# A nanobody against a Spo0A homolog

The surface covered by this nanobody is a patchwork of helix, strand and loop, with hydrophobic side chains lying among polar groups and exposed backbone. It belongs to a Stage 0 sporulation protein A homolog from Eubacteriales. Measured binding data have no role here; every structure and effect is predicted.

Target sequence: MNILTWDGLADIDSFHGERVMIIDDNEINLEVMQTIFNDFGLHTDAFVSGQKALESYQNSEPFSYQFILIDLNLYGMDGYDIAKFIRSADRQDSKEIPIYAVTANLLPSAKMKATECEMNGYVDKPVNYAALLEMIHSVLGV

Starting nanobody: QVQLVESGGGLVQPGRSLRLSCAASGYTFSGNALAWYRQAPGKQRELVASIAYRGRTKYADSVKGRFTISRDNGKNTVYLQMNSLKPEDTAVYYCNVLLTDYWGQGTQVTVSS

Predicted starting complex, target first:
Amino acid sequence: MNILTWDGLADIDSFHGERVMIIDDNEINLEVMQTIFNDFGLHTDAFVSGQKALESYQNSEPFSYQFILIDLNLYGMDGYDIAKFIRSADRQDSKEIPIYAVTANLLPSAKMKATECEMNGYVDKPVNYAALLEMIHSVLGV
Amino acid sequence: QVQLVESGGGLVQPGRSLRLSCAASGYTFSGNALAWYRQAPGKQRELVASIAYRGRTKYADSVKGRFTISRDNGKNTVYLQMNSLKPEDTAVYYCNVLLTDYWGQGTQVTVSS
Repeated sequence: MNILTWDGLADIDSFHGERVMIIDDNEINLEVMQTIFNDFGLHTDAFVSGQKALESYQNSEPFSYQFILIDLNLYGMDGYDIAKFIRSADRQDSKEIPIYAVTANLLPSAKMKATECEMNGYVDKPVNYAALLEMIHSVLGV
Repeated sequence: QVQLVESGGGLVQPGRSLRLSCAASGYTFSGNALAWYRQAPGKQRELVASIAYRGRTKYADSVKGRFTISRDNGKNTVYLQMNSLKPEDTAVYYCNVLLTDYWGQGTQVTVSS
């Protein structure tokens, strides 16, 4: 079995099929992230559409999604509104599931708005995948 | 604004215990993954312990069996119980909300005979 390695990724332990959601209307960014996440053993559901992402969330069992990444630069849709819709859902995981904003422009006003929309944190672009994967291990406790 | 304040550091002899606390204001710890890091002089900051949003914990090998991370979401506080302290545990200890730039200013722990 050949282990897929990237510069700076050689020491990252694999996951065991934890289900995650990523939302980004840039298809190239989405494909890159999904590929890396899946190669490290995550089960990544990727959506270019916030509507499709929300449908998938609503149709999922509570706690099946372990975290959600939402690009704030969604064309034609506000990533903050996606977070608010999830947080308002009438189900057990709506207030607990970690939601992280992905953004190239993390000004104090953007941080404040993310907090007001009950997002848990943020990931700077360009994404440092080694650091992100290590942080996800800690977020999930695996 | 978000503030994280660490406390509980000090000077102790080897083999003794300390309990660190980190309280947040302007941010809710419930639903978030939390961590303790430490930085010794001349070294890079290292992850010591983390607690997942659902409560699972992880530890650096150097502290397993001696340190325990815990949280009290009602008090918006994360703790690090440090038992059987060794001189190599000497560092400034920082709490952090994972995947944020929210850090405390740190609390000094010095283990010396």

Numbering is sequential along each chain, without an antibody numbering scheme. Each variant carries two substitutions in the binder and is compared with the template, the best design so far. CDR1, CDR2 and CDR3 are the nanobody's binding loops.

## Variant 1: Tyr27Asp and Leu98Phe

Tyr27 in CDR1 hydrogen-bonds to the backbone of target Asn120, while Leu98 in CDR3 rests against Met135, Ser138 and Val139 on a target helix. In summary, predicted binding moves sharply downward, and the template stays. No reliable bound structure emerges. Either the new charge or the bulkier ring could be responsible.

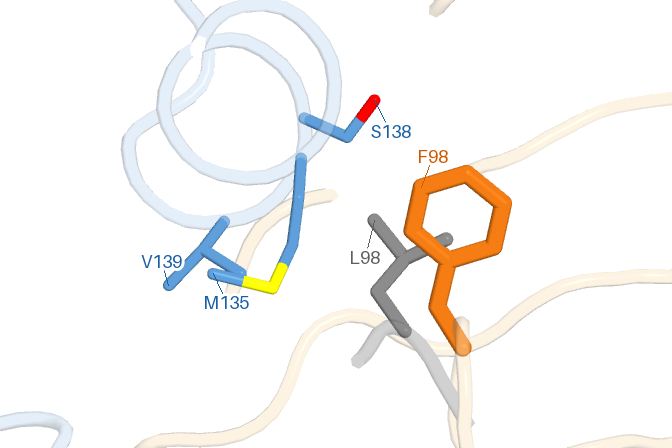
Leu98Phe beside target Met135, Ser138 and Val139, with the old side chain gray, the new one orange and the target's residues blue. In every panel, a dashed line is a polar contact in that particular model; only those that persist from model to model count as bonds in the text.

## Variant 2: Leu98Pro and Leu99Ala

Leu98 lies on the target helix. Leu99 touches target Tyr100 and Met135 and forms a backbone-to-backbone hydrogen bond with target Tyr122. When it comes to this pair, predicted binding gets worse, so the template is kept. The binding position becomes uncertain. Proline restricts the backbone and lacks an amide hydrogen, which may disturb the neighboring bond.

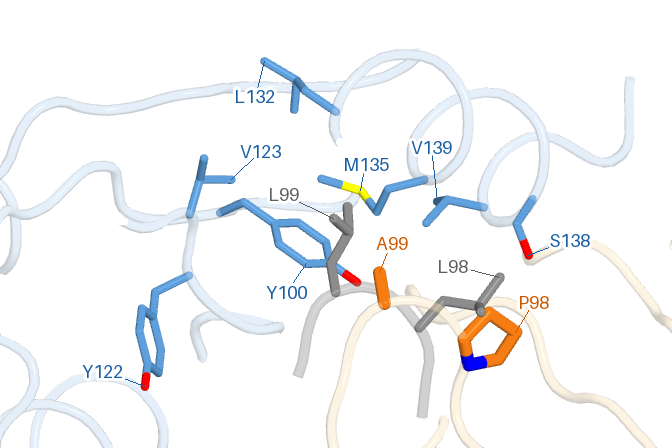
Leu98Pro and Leu99Ala near target Tyr100, Tyr122, Met135 and Val139.

## Variant 3: Tyr27Phe and Ser50Asp

Tyr27 bonds to the backbone of target Asn120, and Ser50 in CDR2 only grazes target Ser138. With these substitutions, the binder's predicted hold loosens greatly, and neither is retained. The complex cannot be modelled with confidence. Burying aspartate's charge could be costly, but this pair cannot separate that effect from the loss of the tyrosine hydroxyl.

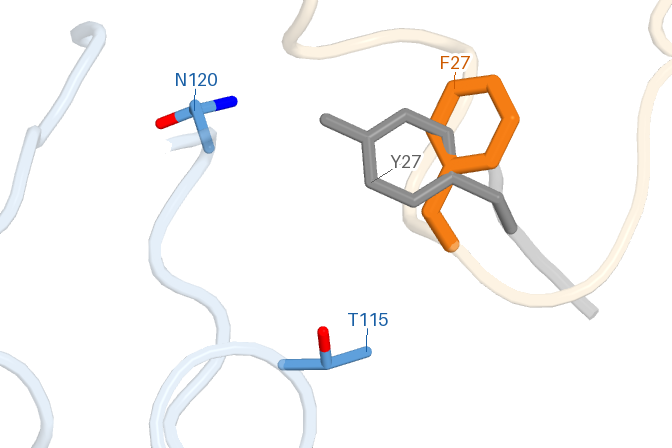
Tyr27Phe overlaid on the template's pose, near target Thr115 and Asn120.

## Variant 4: Leu98Met and Leu99Arg

Both CDR3 leucines contact target Met135, and Leu99 also reaches target Tyr100 and Tyr122. The direction of predicted binding is downward, leaving the template in place. No dependable pose is found. Methionine is a fairly conservative replacement, so the long, charged arginine in hydrophobic surroundings is the likelier difficulty.

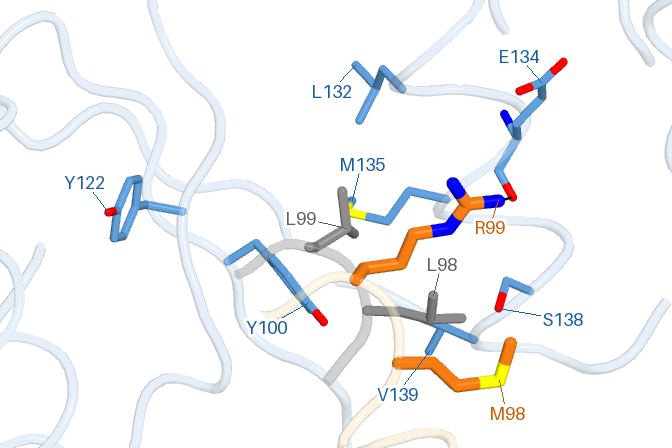
Leu98Met and Leu99Arg near target Tyr100, Tyr122, Glu134 and Met135.

## Variant 5: Ala52Gln and Leu98Phe

Ala52 in CDR2 sits against target Leu140, and Leu98 against the adjoining helix. Here predicted binding gets much worse, and the template stands. The pose is again unresolved. Phe98 now appears in two large losses, which casts suspicion on it, although glutamine may also crowd the space that alanine occupies.

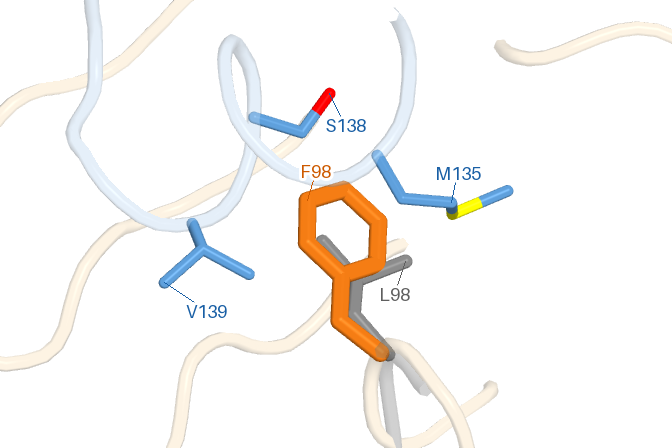
Leu98Phe overlaid on the template's pose, near target Met135, Ser138 and Val139.

## Variant 6: Ser50Thr and Tyr102Phe

Ser50 makes only marginal contact with target Ser138, as does Tyr102 in CDR3 with target Thr115 and Tyr122. With this pair, the predicted hold tightens, and the variant becomes the template.

Thr50 now packs against Ser138 and Phe102 against Tyr122, while binder Ala52 loses its packing with target Leu140. Adding a methyl group and removing a hydroxyl plausibly let two loose contacts settle, though their shares of the gain are unknown.

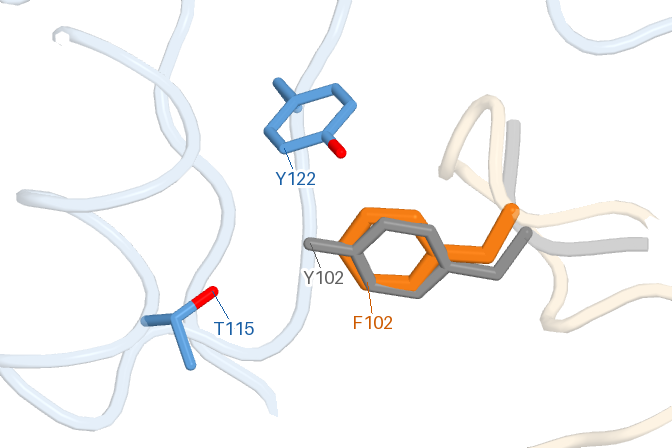
Tyr102Phe beside target Thr115 and Tyr122.

## Variant 7: Asn32Thr and Val97Pro

Asn32 in CDR1 hydrogen-bonds to target Asn120, whereas Val97 in CDR3 has no lasting contact with the target. Predicted binding moves upward, and both substitutions are carried forward.

Thr32 preserves the hydrogen bond with a shorter side chain, and binder Tyr27 gains packing against Asn120. Pro97 makes no steady contact either, so any benefit from it is probably indirect, perhaps through stiffening the loop.

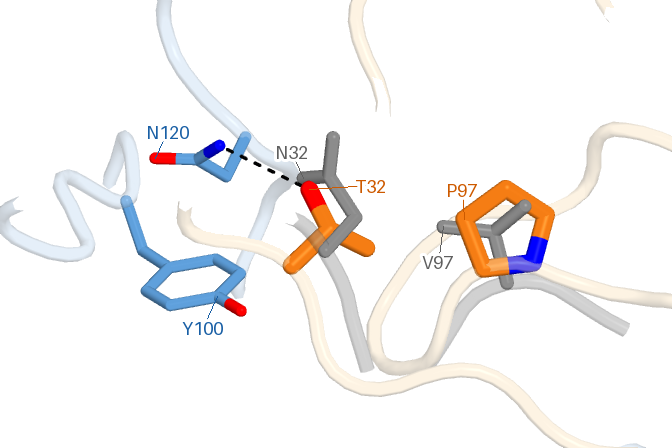
Asn32Thr and Val97Pro with target Tyr100 and Asn120.

## Variant 8: Gly26Leu and Tyr27Phe

Gly26 in CDR1 just brushes target Thr115. Tyr27 lies against target Asn120 and bonds to its backbone. As for this pair, predicted binding gets better, giving a new template.

Phe27 gives up the hydrogen bond but packs against both Thr115 and Asn120, while Leu26 remains peripheral. A nonpolar ring seems to suit this patch. Since Phe27 is acceptable here, Ser50Asp becomes the likelier cause of the loss in variant 3.

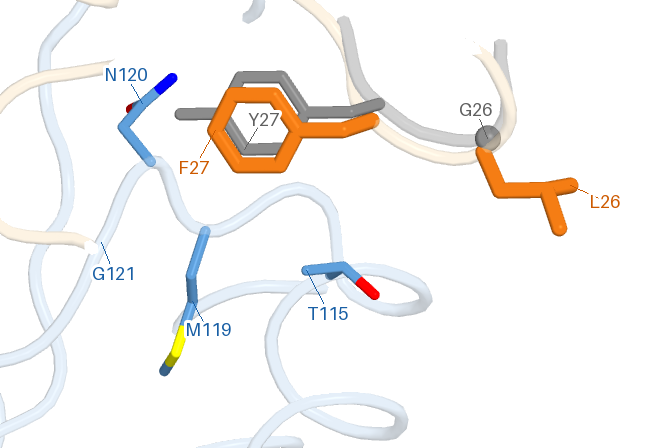
Gly26Leu and Tyr27Phe near target Thr115, Met119, Asn120 and Gly121.

## Variant 9: Tyr53Phe and Leu98Lys

Tyr53 in CDR2 contacts target Glu96, Pro98, Val139 and Leu140, with a backbone-to-backbone bond to Val139. Binder Leu98 touches target Met135. With these substitutions, the predicted hold loosens, and the template is unchanged.

Phe53 keeps everything except the Glu96 contact, and Lys98 still reaches Met135. The loss may reflect the missing hydroxyl at a polar edge, the charge placed beside methionine, or both.

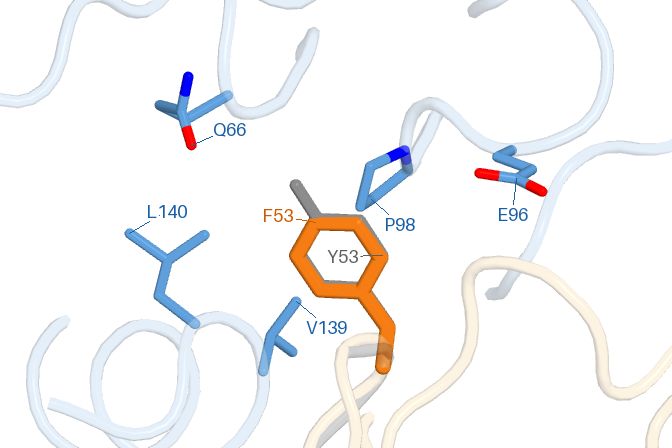
Tyr53Phe among target Gln66, Glu96, Pro98, Val139 and Leu140.

## Variant 10: Thr32Ser and Leu99Gly

Thr32 hydrogen-bonds to target Asn120. Leu99 packs against target Tyr100 and Met135 and pairs its backbone with target Tyr122. The predicted direction is upward, and this variant takes over as template.

Ser32 and Gly99 each retain their hydrogen bond. The packing of Leu99 disappears, and binder Leu98 trades its Met135 contact for a backbone hydrogen bond to target Tyr100. Glycine may let the loop settle closer to the target's strands, although serine could share the credit.

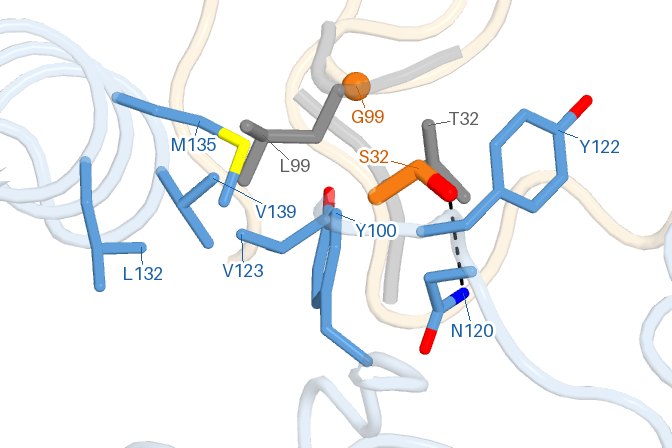
Thr32Ser and Leu99Gly near target Tyr100, Asn120, Tyr122 and Met135.

## Variant 11: Ser32Asp and Thr100Tyr

Ser32 bonds to target Asn120, and Thr100 in CDR3 rests on target Tyr122. For this pair, predicted binding gets far worse, so the template remains. No trustworthy pose results. Position 32 has accepted three neutral polar residues, so a charge may be unwelcome there; equally, tyrosine may be too large for position 100.

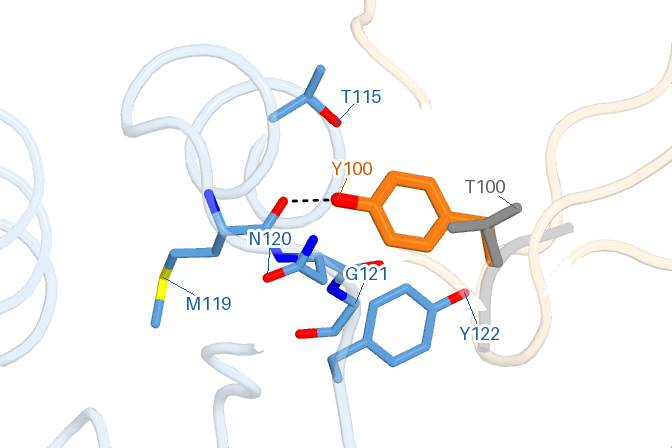
Thr100Tyr near target Thr115, Asn120 and Tyr122.

## Variant 12: Ala52Leu and Tyr53Ala

Ala52 skims the target from Ser138 to Gly141. In this template, Tyr53 hydrogen-bonds to target Gln66 in addition to its contacts with Glu96, Pro98, Val139 and Leu140. With these substitutions, the predicted hold loosens greatly, and both are discarded.

Leu52 gains packing with target Leu140 and Gly141, and binder Leu98 with target Ser138, but Ala53 merely grazes Glu96. Binder Lys58 also loses its bond to the backbone of target Val142. The new contacts apparently cannot replace the broad reach of tyrosine.

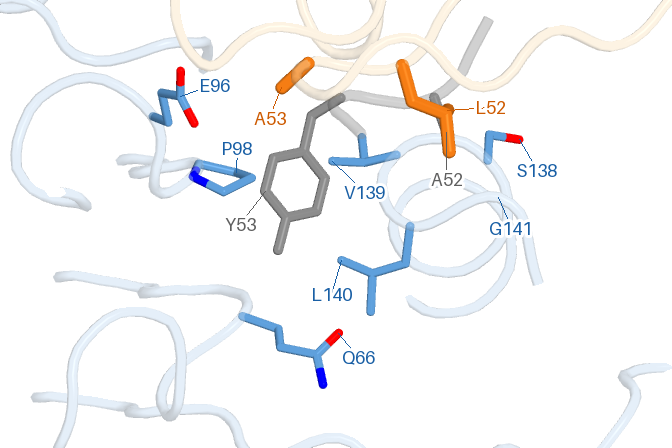
Ala52Leu and Tyr53Ala near target Gln66, Glu96, Pro98, Val139, Leu140 and Gly141.

## Variant 13: Gly31His and Leu98His

Gly31 in CDR1 lightly touches target Lys95 through Pro98, Asn120 and Val139. Binder Leu98 bonds through its backbone to target Tyr100. Predicted binding moves steeply downward, and the template is kept. The binder has no well-defined placement. A glycine with so many neighbors probably leaves little room for a ring, though His98 may also contribute.

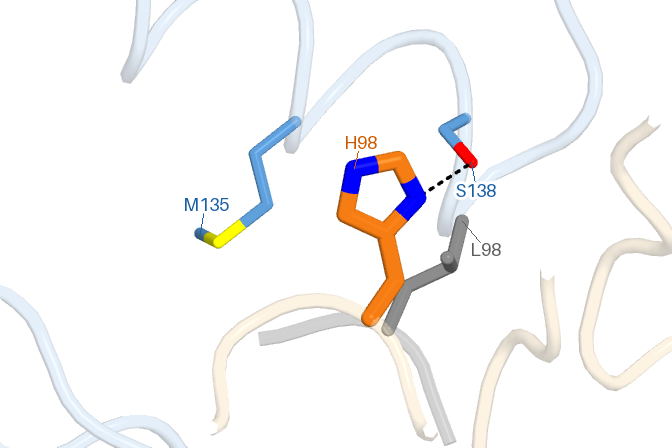
Leu98His beside target Met135 and Ser138.

## Variant 14: Arg54Leu and Gly99Phe

Arg54 in CDR2 is in slight contact with target Gln66, and Gly99 pairs with the backbone of target Tyr122. In this case predicted binding gets worse, and the template stays.

Leu54 only brushes target Phe63. Phe99 packs against target Met135, Ser138 and Val139, but the Tyr122 bond disappears. Binder Leu98 and Lys58 lose their hydrogen bonds, and binder Arg56 its packing on target Gly141. The ring seems to gain helix contact by pulling CDR3 from the strands.

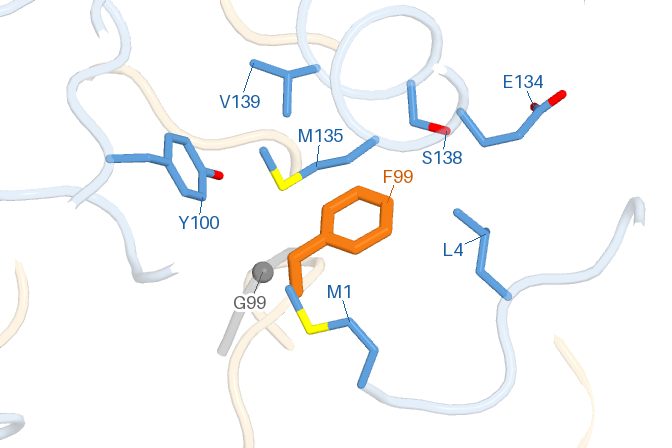
Gly99Phe near target Tyr100, Met135, Ser138 and Val139.

## Variant 15: Gly99Trp and Thr100Met

Gly99 and Thr100 both engage target Tyr122, through backbone bonding and packing respectively. With this pair, the predicted hold loosens, and neither substitution is adopted.

Trp99 reaches target Met1, Thr5, Glu134 and Met135, Met100 lies on target Gly121 and Tyr122, and binder Leu47 meets target Thr5. However, the hydrogen bonds from binder positions 58, 98 and 99 vanish, as does the salt bridge between binder Asp101 and target Lys111. Added bulk again appears to displace the loop.

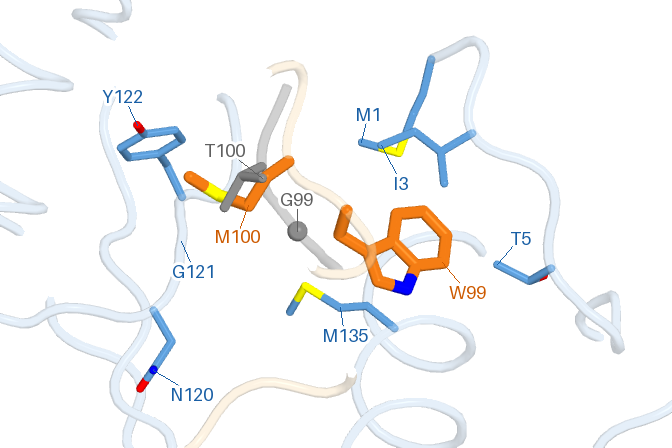
Gly99Trp and Thr100Met near target Met1, Thr5, Gly121, Tyr122 and Met135.

## Variant 16: Phe27Gln and Phe102Gly

Phe27 covers target Thr115 and Asn120, and Phe102 lies against target Tyr122. Predicted binding falls a long way, leaving the template as it is.

Gly102 has no stable contact, and Gln27 and binder Thr28 meet target Glu118. Binder Tyr37 reaches target Leu4, and binder Lys58 forms a salt bridge with target Glu134. Meanwhile, binder Ser30 loses its bonds to target Lys95 and Asn120, and Tyr53 its bond to target Gln66. Such scattered changes suggest that the binder shifts without the two rings.

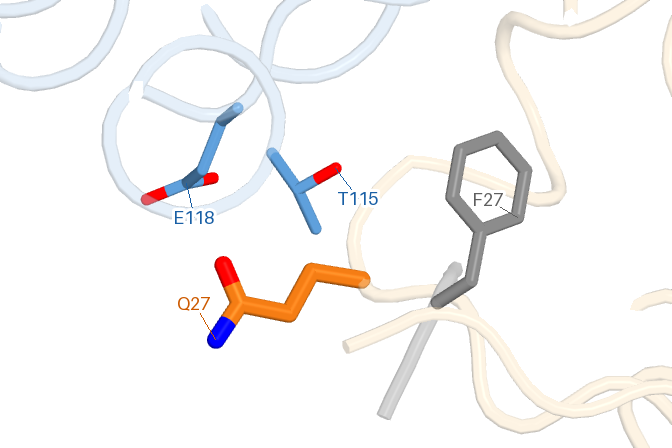
Phe27Gln near target Thr115 and Glu118, with the old binder overlaid on the new pose.

## Variant 17: Gly31Tyr and Ala52Phe

Gly31 lies near target Lys95 through Pro98, and Ala52 near target Ser138 through Gly141, both in light contact. When it comes to these substitutions, predicted binding gets much worse, and the template is retained. No convincing pose is obtained. Crowding is a reasonable inference, since every variant that enlarges either position fares badly.

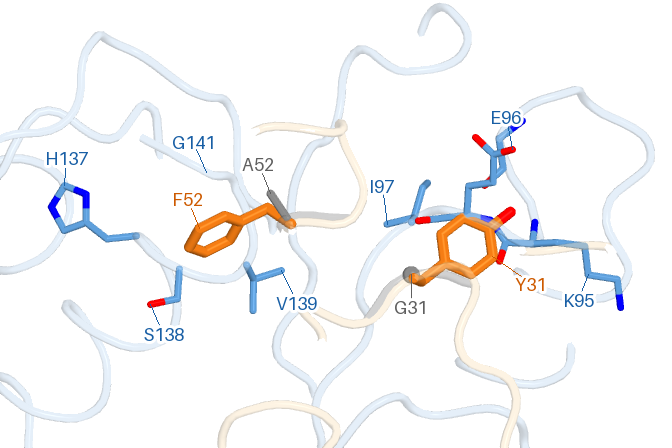
Gly31Tyr and Ala52Phe overlaid on the template's pose, near target Lys95, Glu96, Ser138, Val139 and Gly141.

## Variant 18: Ser32Phe and Tyr53Phe

Ser32 hydrogen-bonds to target Asn120, while Tyr53 bonds to target Gln66 and spans Glu96, Pro98, Val139 and Leu140. With this pair, the predicted hold loosens greatly, and the template stands. The bound arrangement is uncertain. Both substitutions remove a hydroxyl, but Phe53 allows a defined pose in variant 9, making the bulky Phe32 the stronger suspect.

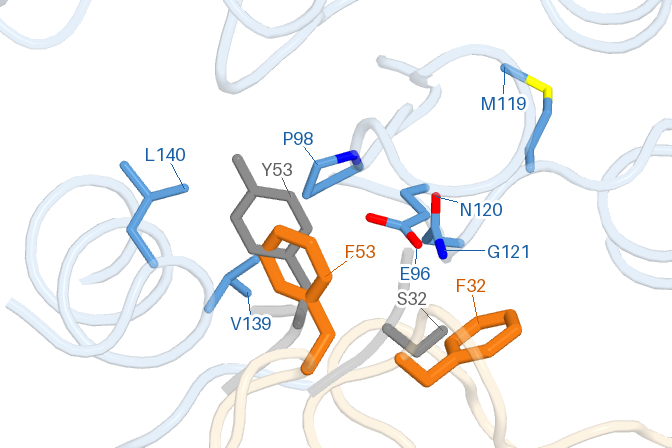
Ser32Phe and Tyr53Phe near target Glu96, Pro98, Asn120, Val139 and Leu140.

## The resulting design

The best design is variant 10, which carries Gly26Leu, Tyr27Phe, Asn32Ser, Ser50Thr, Val97Pro, Leu99Gly and Tyr102Phe relative to the start. It is predicted to bind far better than the starting nanobody, with a confidently modelled interface.

Final sequence: QVQLVESGGGLVQPGRSLRLSCAASLFTFSGSALAWYRQAPGKQRELVATIAYRGRTKYADSVKGRFTISRDNGKNTVYLQMNSLKPEDTAVYYCNPLGTDFWGQGTQVTVSS

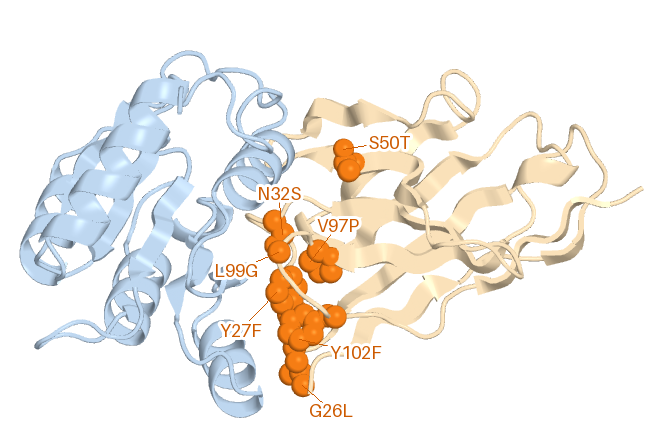
The whole final complex, with the target pale blue, the binder pale orange and the side chains that differ from the start as orange spheres.

## What this target wants from a binder

Because substitutions come in pairs, preferences at single positions remain inferences. In CDR1, the predictions favor phenylalanine at 27 against target Thr115 and Asn120, and a small, neutral hydrogen-bonding residue at 32 facing Asn120. Ser30 adds bonds to target Lys95 and Asn120.

In CDR2, they favor threonine at 50 and tyrosine at 53, whose ring, hydroxyl and backbone together link target Gln66, Glu96, Pro98, Val139 and Leu140. Arg56 and Lys58 bond to the target backbone at Gly141 and Val142.

In CDR3, they favor proline at 97, leucine at 98 and glycine at 99, with the backbones of the latter two bonded to target Tyr100 and Tyr122. Thr100 and Phe102 pack around Tyr122, while Asp101 bonds to it and forms a salt bridge with target Lys111.

The predictions argue against enlarging binder Gly31 or Ala52, placing aspartate at 27, 32 or 50, replacing Leu98, and putting large side chains at 32, 99 or 100. Above all, they disfavor extra packing that comes at the expense of the backbone hydrogen bonds.